The target is an archaeal carboxymuconolactone decarboxylase-like domain-containing protein.

Target sequence: MPAKYRELIGLAVAANIKCPYCQLFHTGTAKLHGASDEEQAELYFLASFTARWSSMLHAQHYDYDQFAKELAKIAEHLHK

Starting minibinder sequence: HLLEILAIFKDFISEAEFLAQKVKGNKKAKRTLIRYSKYERDIVIDIKEFLEEQIEEDEDDEENEQRKKWILNLEFQIRILDAMIKIIEKED

In silico complex, binder last:
Amino acid sequence: MPAKYRELIGLAVAANIKCPYCQLFHTGTAKLHGASDEEQAELYFLASFTARWSSMLHAQHYDYDQFAKELAKIAEHLHK
Amino acid sequence: HLLEILAIFKDFISEAEFLAQKVKGNKKAKRTLIRYSKYERDIVIDIKEFLEEQIEEDEDDEENEQRKKWILNLEFQIRILDAMIKIIEKED
């Protein structure tokens, strides 16, 4: 895995754990390895997306097997 | 139950403000966040409409209860994404 993507993965982790020191470090090292501002924005969006969906799924107490079945139907719909 | 959903909404409004701060003063990064937010919103609307069609076709069974749970989730996601886009667009 190229160093740029290694540091972007670290940035996504840092964003989700809300560690500003870790965000500063990974932002700097990702830029050092050529990460663009757009790539970092994408990372922040992906981290937020995952946290948002996780919170809602847990709050509604989704059953895992029922979730998986409906997700498969949604995926079939989206691939048409 | 409703209180849990409202607390989550408040938390993700704060998250939208966090994202806006991360792209503050950076037009390319700001455009990227808005593009991804709008893209997810479009997909979520499409999924919501798909699931609503499944309910309208007939049934009062356990599958319809699952779909109602999904539809509520998707409605909430749309509202969060709309708020996010507004917050990010206002950060100038």
């Amino acid at each position: 895995m190229p160093a740029k993507y290694r540091e972007l993965i670290g940035l996504a982790v840092a964003a989700n754990i809300k560690c500003p020191y870790c965000q500063l470090f990974h932002t700097g090292t990702a830029k050092l390895h050529g990460a663009s501002d757009e790539e970092q924005a994408e990372l922040y969006f992906l981290a937020s997306f995952t946290a948002r969906w996780s919170s809602m799924l847990h709050a509604q107490h989704y059953d895992y097997d029922q979730f998986a079945k409906e997700l498969a139907k949604i995926a079939e719909h989206l691939h048409k | 139950h409703l209180l849990e959903i409202l607390a989550i909404f408040k938390d993700f409004i704060s998250e939208a403000e966090f994202l806006a701060q991360k792209v503050k003063g950076n037009k390319k990064a700001k455009r990227t966040l808005i593009r991804y937010s709008k893209y997810e919103r479009d997909i979520v609307i499409d999924i919501k409409e798909f699931l609503e069609e499944q309910i309208e076709e007939d049934e009062d069974d356990e599958e319809n209860e699952q779909r109602k749970k999904w539809i509520l989730n998707l409605e909430f996601q749309i509202r969060i994404l709309d708020a996010m886009i507004k917050i990010i667009e206002k950060e100038d």

All structures here are computational predictions, and every effect is calculated at their binding interfaces rather than measured.

Q: What do K22L in binder helix 1 and E62L and K69Q in helix 3 do to the starting design?

A: Predicted affinity holds steady, so the start remains the baseline. L22 cannot hydrogen-bond to target Q23 but still rests against target Y44. Position 62 has little contact either way, and Q69 keeps a backbone hydrogen bond to target Q60 and contact with target Y62. Neither lysine seems essential.

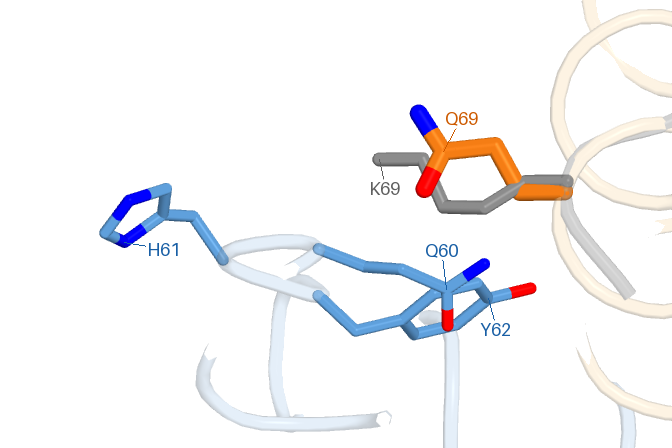
Binder K69Q beside target Q60, H61 and Y62, with the old side chain gray, the new one orange and target residues blue. Dashes in these pictures mark polar contacts in a single prediction; the text counts only contacts that most of the models share.

Q: How does the baseline respond to F12L in helix 1 with F76N and Q77A in helix 3?

A: Predicted binding is about the same, and the baseline stays. L12 trades target A51 and S55 for M56, while N76 leaves that methionine. A77 gives up a hydrogen bond to target R52 and touches target W53 and M56. The new nonpolar contacts may offset the losses.

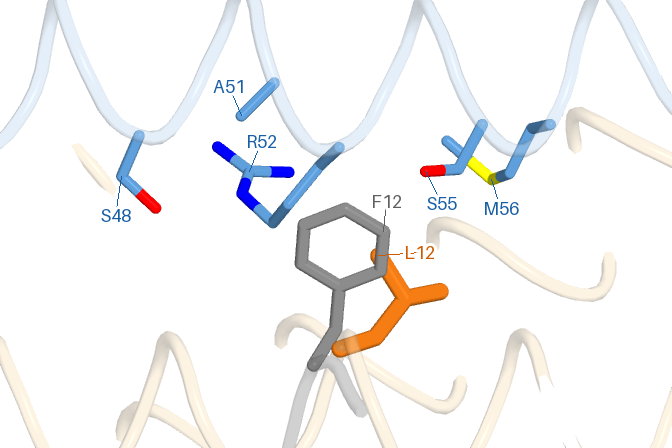
Binder F12L with target S48, A51, R52, S55 and M56.

Q: What about V44K and F50Y in helix 2, plus M84L in helix 3?

A: Predicted affinity falls sharply, and the mutant is dropped. K44 loses valine's faint contact with target W53, Y50 adds target K73, and L84 reaches target F45. Elsewhere, binder T32 and L33 leave target A41. A charge near the tryptophan or the added hydroxyl could be costly, but their effects cannot be separated.

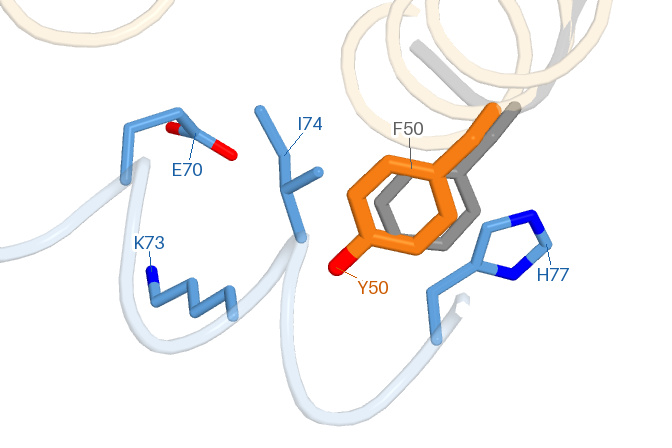
Binder F50Y with target E70, K73, I74 and H77.

Q: What happens with I8V and F12N in helix 1, Y36L in helix 2 and Q77N in helix 3?

A: This mutant is predicted to bind better and becomes the baseline. N12 stays against target R52 and gains a hydrogen bond to target S55, suggesting that an amide suits this polar spot. V8 still touches that serine, L36 keeps target E42 and F45 without tyrosine's hydrogen bond, and N77 preserves the bond to target R52. The credit belongs to the set.

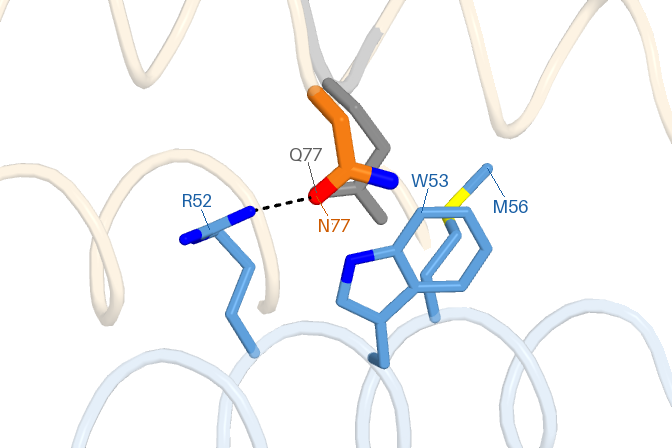
Binder Q77N with target R52, W53 and M56.

Q: How does a mutant with K22E in helix 1 and T32A and I47M in helix 2 fare?

A: It is a much poorer predicted binder and is discarded. E22 hydrogen-bonds to target Y44 instead of Q23. A32 loses target E38 and only grazes A41, while M47 keeps target I74 but loses L78. Thinner packing along helix 2 is a plausible cause.

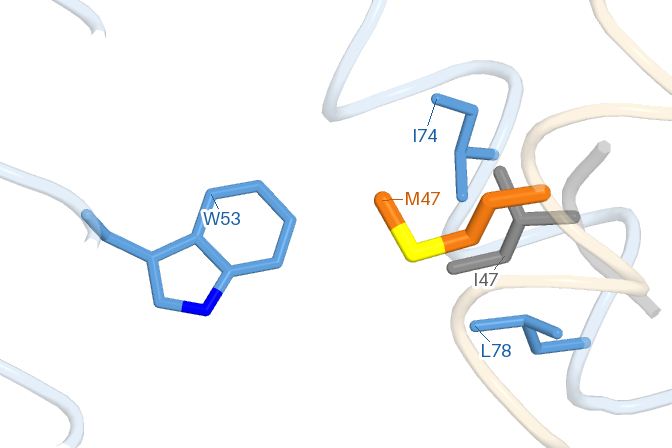
Binder I47M with target W53, I74 and L78.

Q: What is the effect of E4A in helix 1 with K69R in helix 3?

A: The pair is predicted to diminish binding, so the baseline stands. Alanine cannot make E4's hydrogen bond to target H61, and binder N12 loses its bond to target S55. R69 still engages target Q60 and Y62, so the loosening of helix 1 seems the likelier explanation.

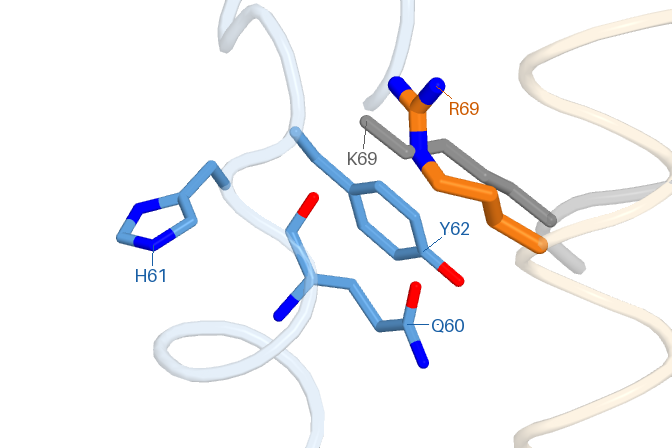
Binder K69R with target Q60, H61 and Y62.

Q: Suppose E15D in helix 1 joins A29S and L36V in helix 2 and L81F in helix 3. What follows?

A: Predicted binding is far weaker, and none is kept. The shorter D15 loses the salt bridge to target K18. S29 remains marginal, V36 retains leucine's partners, and F81 moves from target R52 to F45 and F49. Binder N12 and L33 also lose target S55 and A41, respectively, so the cost may be spread out.

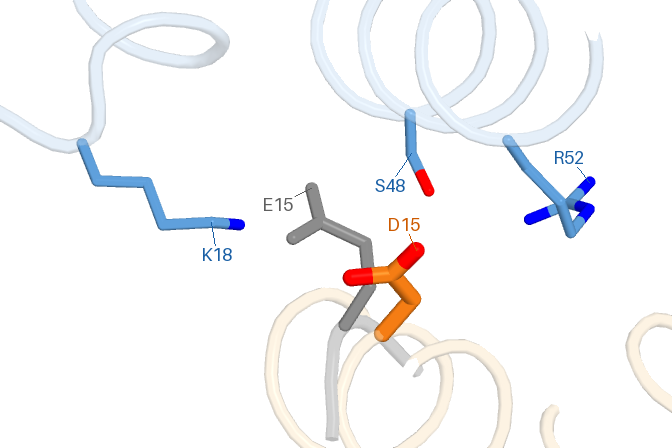
Binder E15D with target K18, S48 and R52.

Q: What do W70L, L74F and F76L, all in helix 3, do together?

A: Predicted affinity rises, making this the new baseline. Tryptophan 70 touches target W53, Y62, F67, E70, L71 and I74, whereas leucine keeps only Y62 and E70. F74 sets an aromatic ring against target W53, and L76 maintains contact with target M56. Redistributing the bulk may improve the fit, though the contacts alone do not explain the gain.

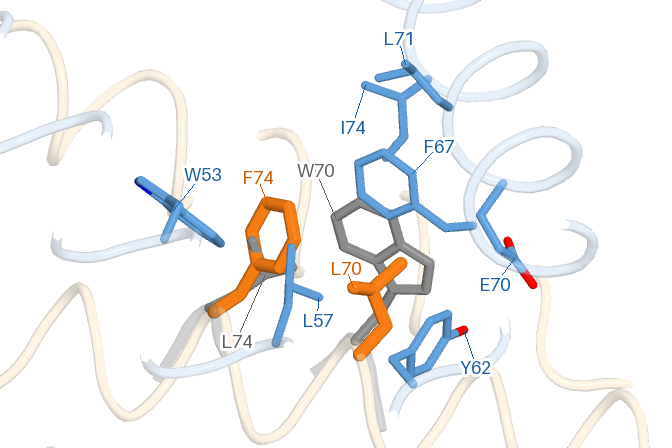
Binder W70L and L74F with target W53, L57, Y62, F67, E70, L71 and I74.

Q: What results from one substitution per helix: E15R, D46E and Q66Y?

A: Predicted affinity barely moves, and the baseline is retained. R15 forfeits the salt bridge to target K18 but lies against target S48 and A51. E46 keeps the hydrogen bond to target H77, and Y66 adds contact with target Y62 and D63. The salt bridge appears dispensable in this combination.

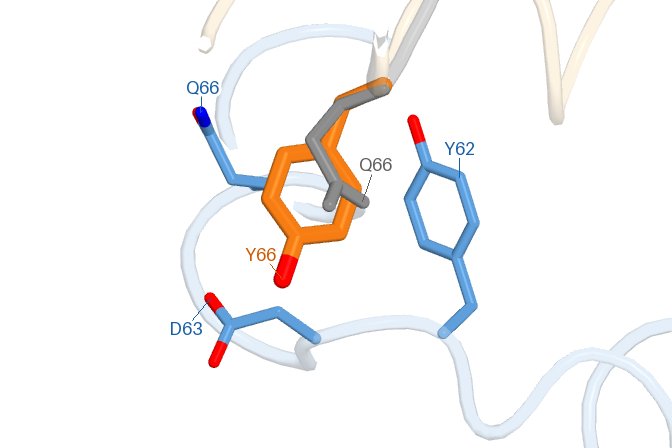
Binder Q66Y with target Y62, D63 and Q66.

Q: How do E4Y and E15I in helix 1, E40R in helix 2 and Q66N in helix 3 compare?

A: The mutant is predicted to bind worse and is set aside. R40 loses glutamate's salt bridge to target R52, hydrogen bond to W53 and contact with F49, plausibly because the two arginines repel. Y4 loses target H61 and I15 loses target K18, either of which could contribute. N66 keeps its backbone bond to target Y62.

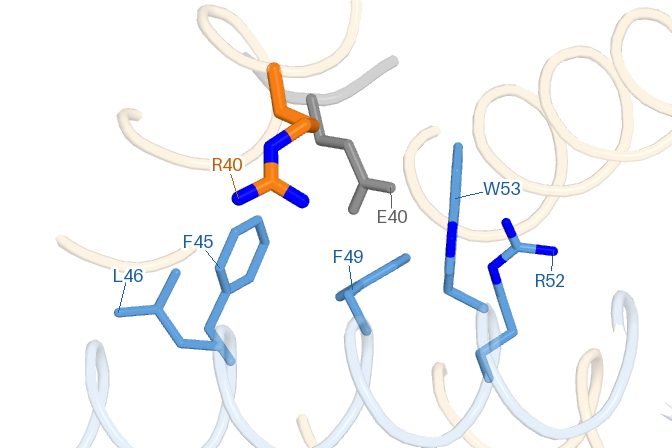
Binder E40R with target F45, L46, F49, R52 and W53.

Q: What comes of F18Q in helix 1 with M84L in helix 3?

A: Predicted binding is stronger, and both substitutions enter the baseline. F18 touches target Q23 and Y44, and M84 touches target F45, yet neither replacement makes steady contact. Meanwhile binder I5 gains target M56 and Q60, and binder N73 hydrogen-bonds to the backbone of target M56. Any benefit seems indirect, perhaps through a shift in how the binder sits.

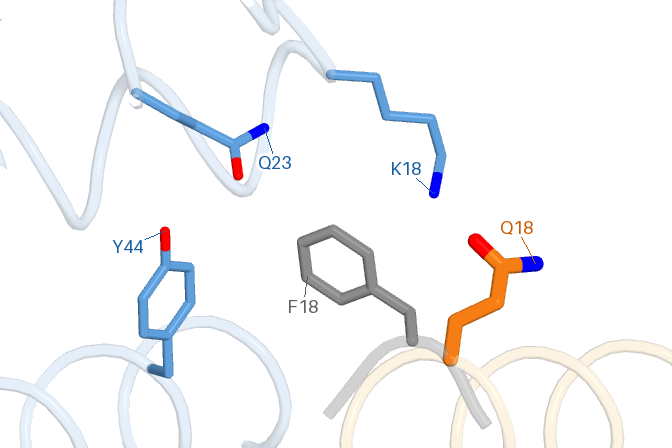
Binder F18Q with target K18, Q23 and Y44.

Q: Where do Q66K, I71V and N73I in helix 3 lead?

A: Predicted affinity is essentially unchanged, as is the baseline. K66 keeps the backbone bond to target Y62, which needs no particular side chain, and position 71 stays off the interface. I73 exchanges hydrogen bonds to target M56 and Q60 for added nonpolar contact with W53 and L57, apparently an even trade.

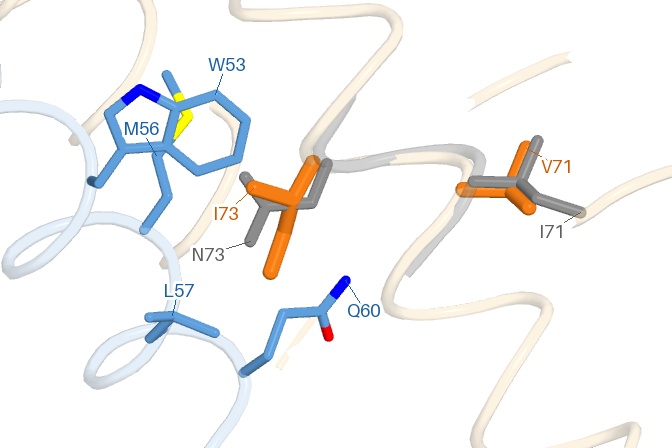
Binder N73I and I71V with target W53, M56, L57 and Q60.

Q: What is the outcome of K28A and L33K in helix 2?

A: They are predicted to diminish binding greatly and are not adopted. A28 still touches target E38, and binder R31 gains a salt bridge to it. K33 keeps target F45 but loses A41. A charged side chain probably suits this nonpolar patch poorly, although helix 1 also sheds contacts.

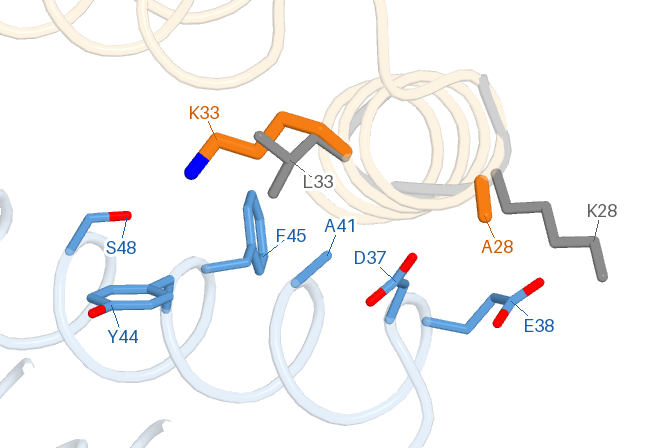
Binder L33K and K28A with target D37, E38, A41, Y44, F45 and S48.

Q: How about A29L and E40A, also in helix 2?

A: Predicted affinity drops steeply, so the baseline holds. A40 retains only target F45, losing F49 and the polar bonds to R52 and W53. The bulkier L29 presses against target D37 and A41 and may displace binder N26, whose hydrogen bond to that aspartate disappears.

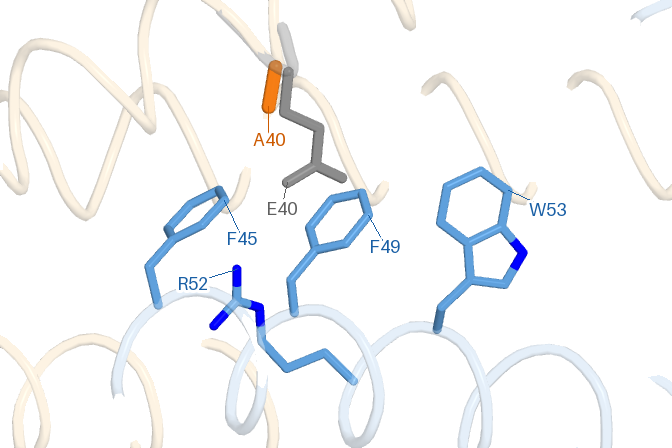
Binder E40A with target F45, F49, R52 and W53.

Q: What do K28E and E40D in helix 2 do alongside F74A and I80F in helix 3?

A: The result is a poorer predicted binder, which is not carried forward. D40 keeps the negative charge but seems too short to bond with target R52 and W53. E28 brings like charge near target E38, A74 only brushes target W53, and F80 stays against target R52. Several losses may add up.

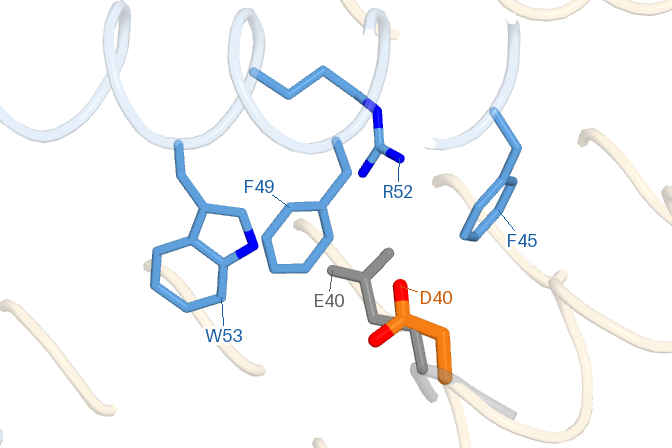
Binder E40D with target F45, F49, R52 and W53.

Q: What happens with V44I and F50Y in helix 2 and L76D in helix 3?

A: Predicted binding is much weaker, and the baseline stays. I44 still meets target W53, while Y50 exchanges target K73 for I74. D76 puts a charge against nonpolar target M56, a likely penalty. Both mutants carrying F50Y fare badly, though it is never tested alone.

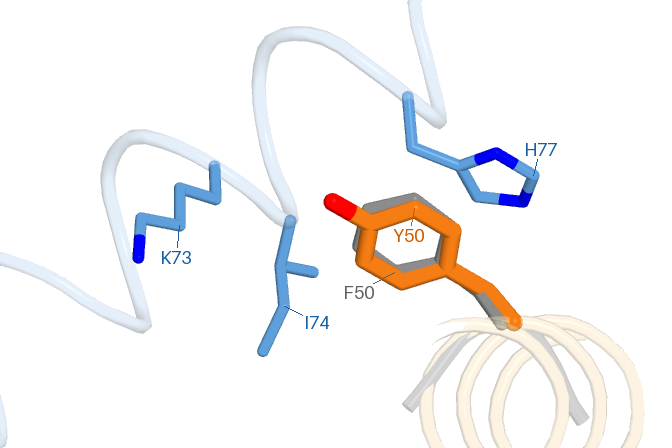
Binder F50Y with target K73, I74 and H77.

The best design carries I8V, F12N, F18Q, Y36L, W70L, L74F, F76L, Q77N and M84L, and is predicted to bind far better than the start.

Final sequence: HLLEILAVFKDNISEAEQLAQKVKGNKKAKRTLIRLSKYERDIVIDIKEFLEEQIEEDEDDEENEQRKKLILNFELNIRILDALIKIIEKED

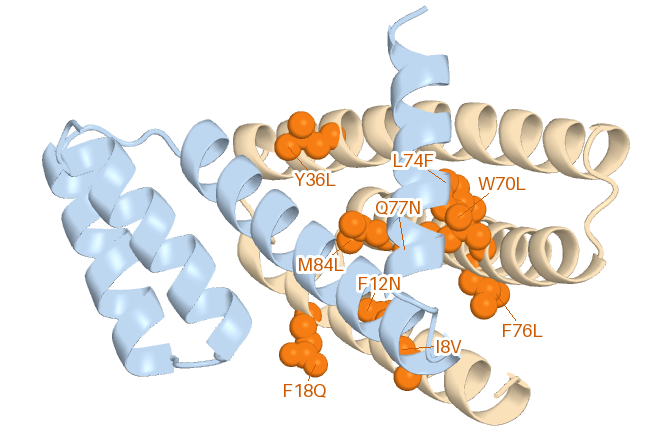
The final complex, with the target pale blue, the binder pale orange and side chains that differ from the start as orange spheres.

Because substitutions come in groups, lessons about single positions are inferences. The predictions favor glutamate at binder position 40, reaching target R52 and W53; every mutant with arginine, alanine or aspartate there fares worse. They also favor asparagines at binder positions 12 and 77, bonding to target S55 and R52, and glutamate at 4, bonding to target H61.

Around these polar anchors, the predictions favor nonpolar packing: binder L33 and L36 on target F45, I47 on target I74 and L78, F74 on target W53, and L76 on target M56. Leucine serves at binder position 70, while 15, 66 and 73 tolerate some variety. The models argue against charges at binder positions 33, 44 and 76, tyrosine at 50, and changes that pull helix 2 away from target A41.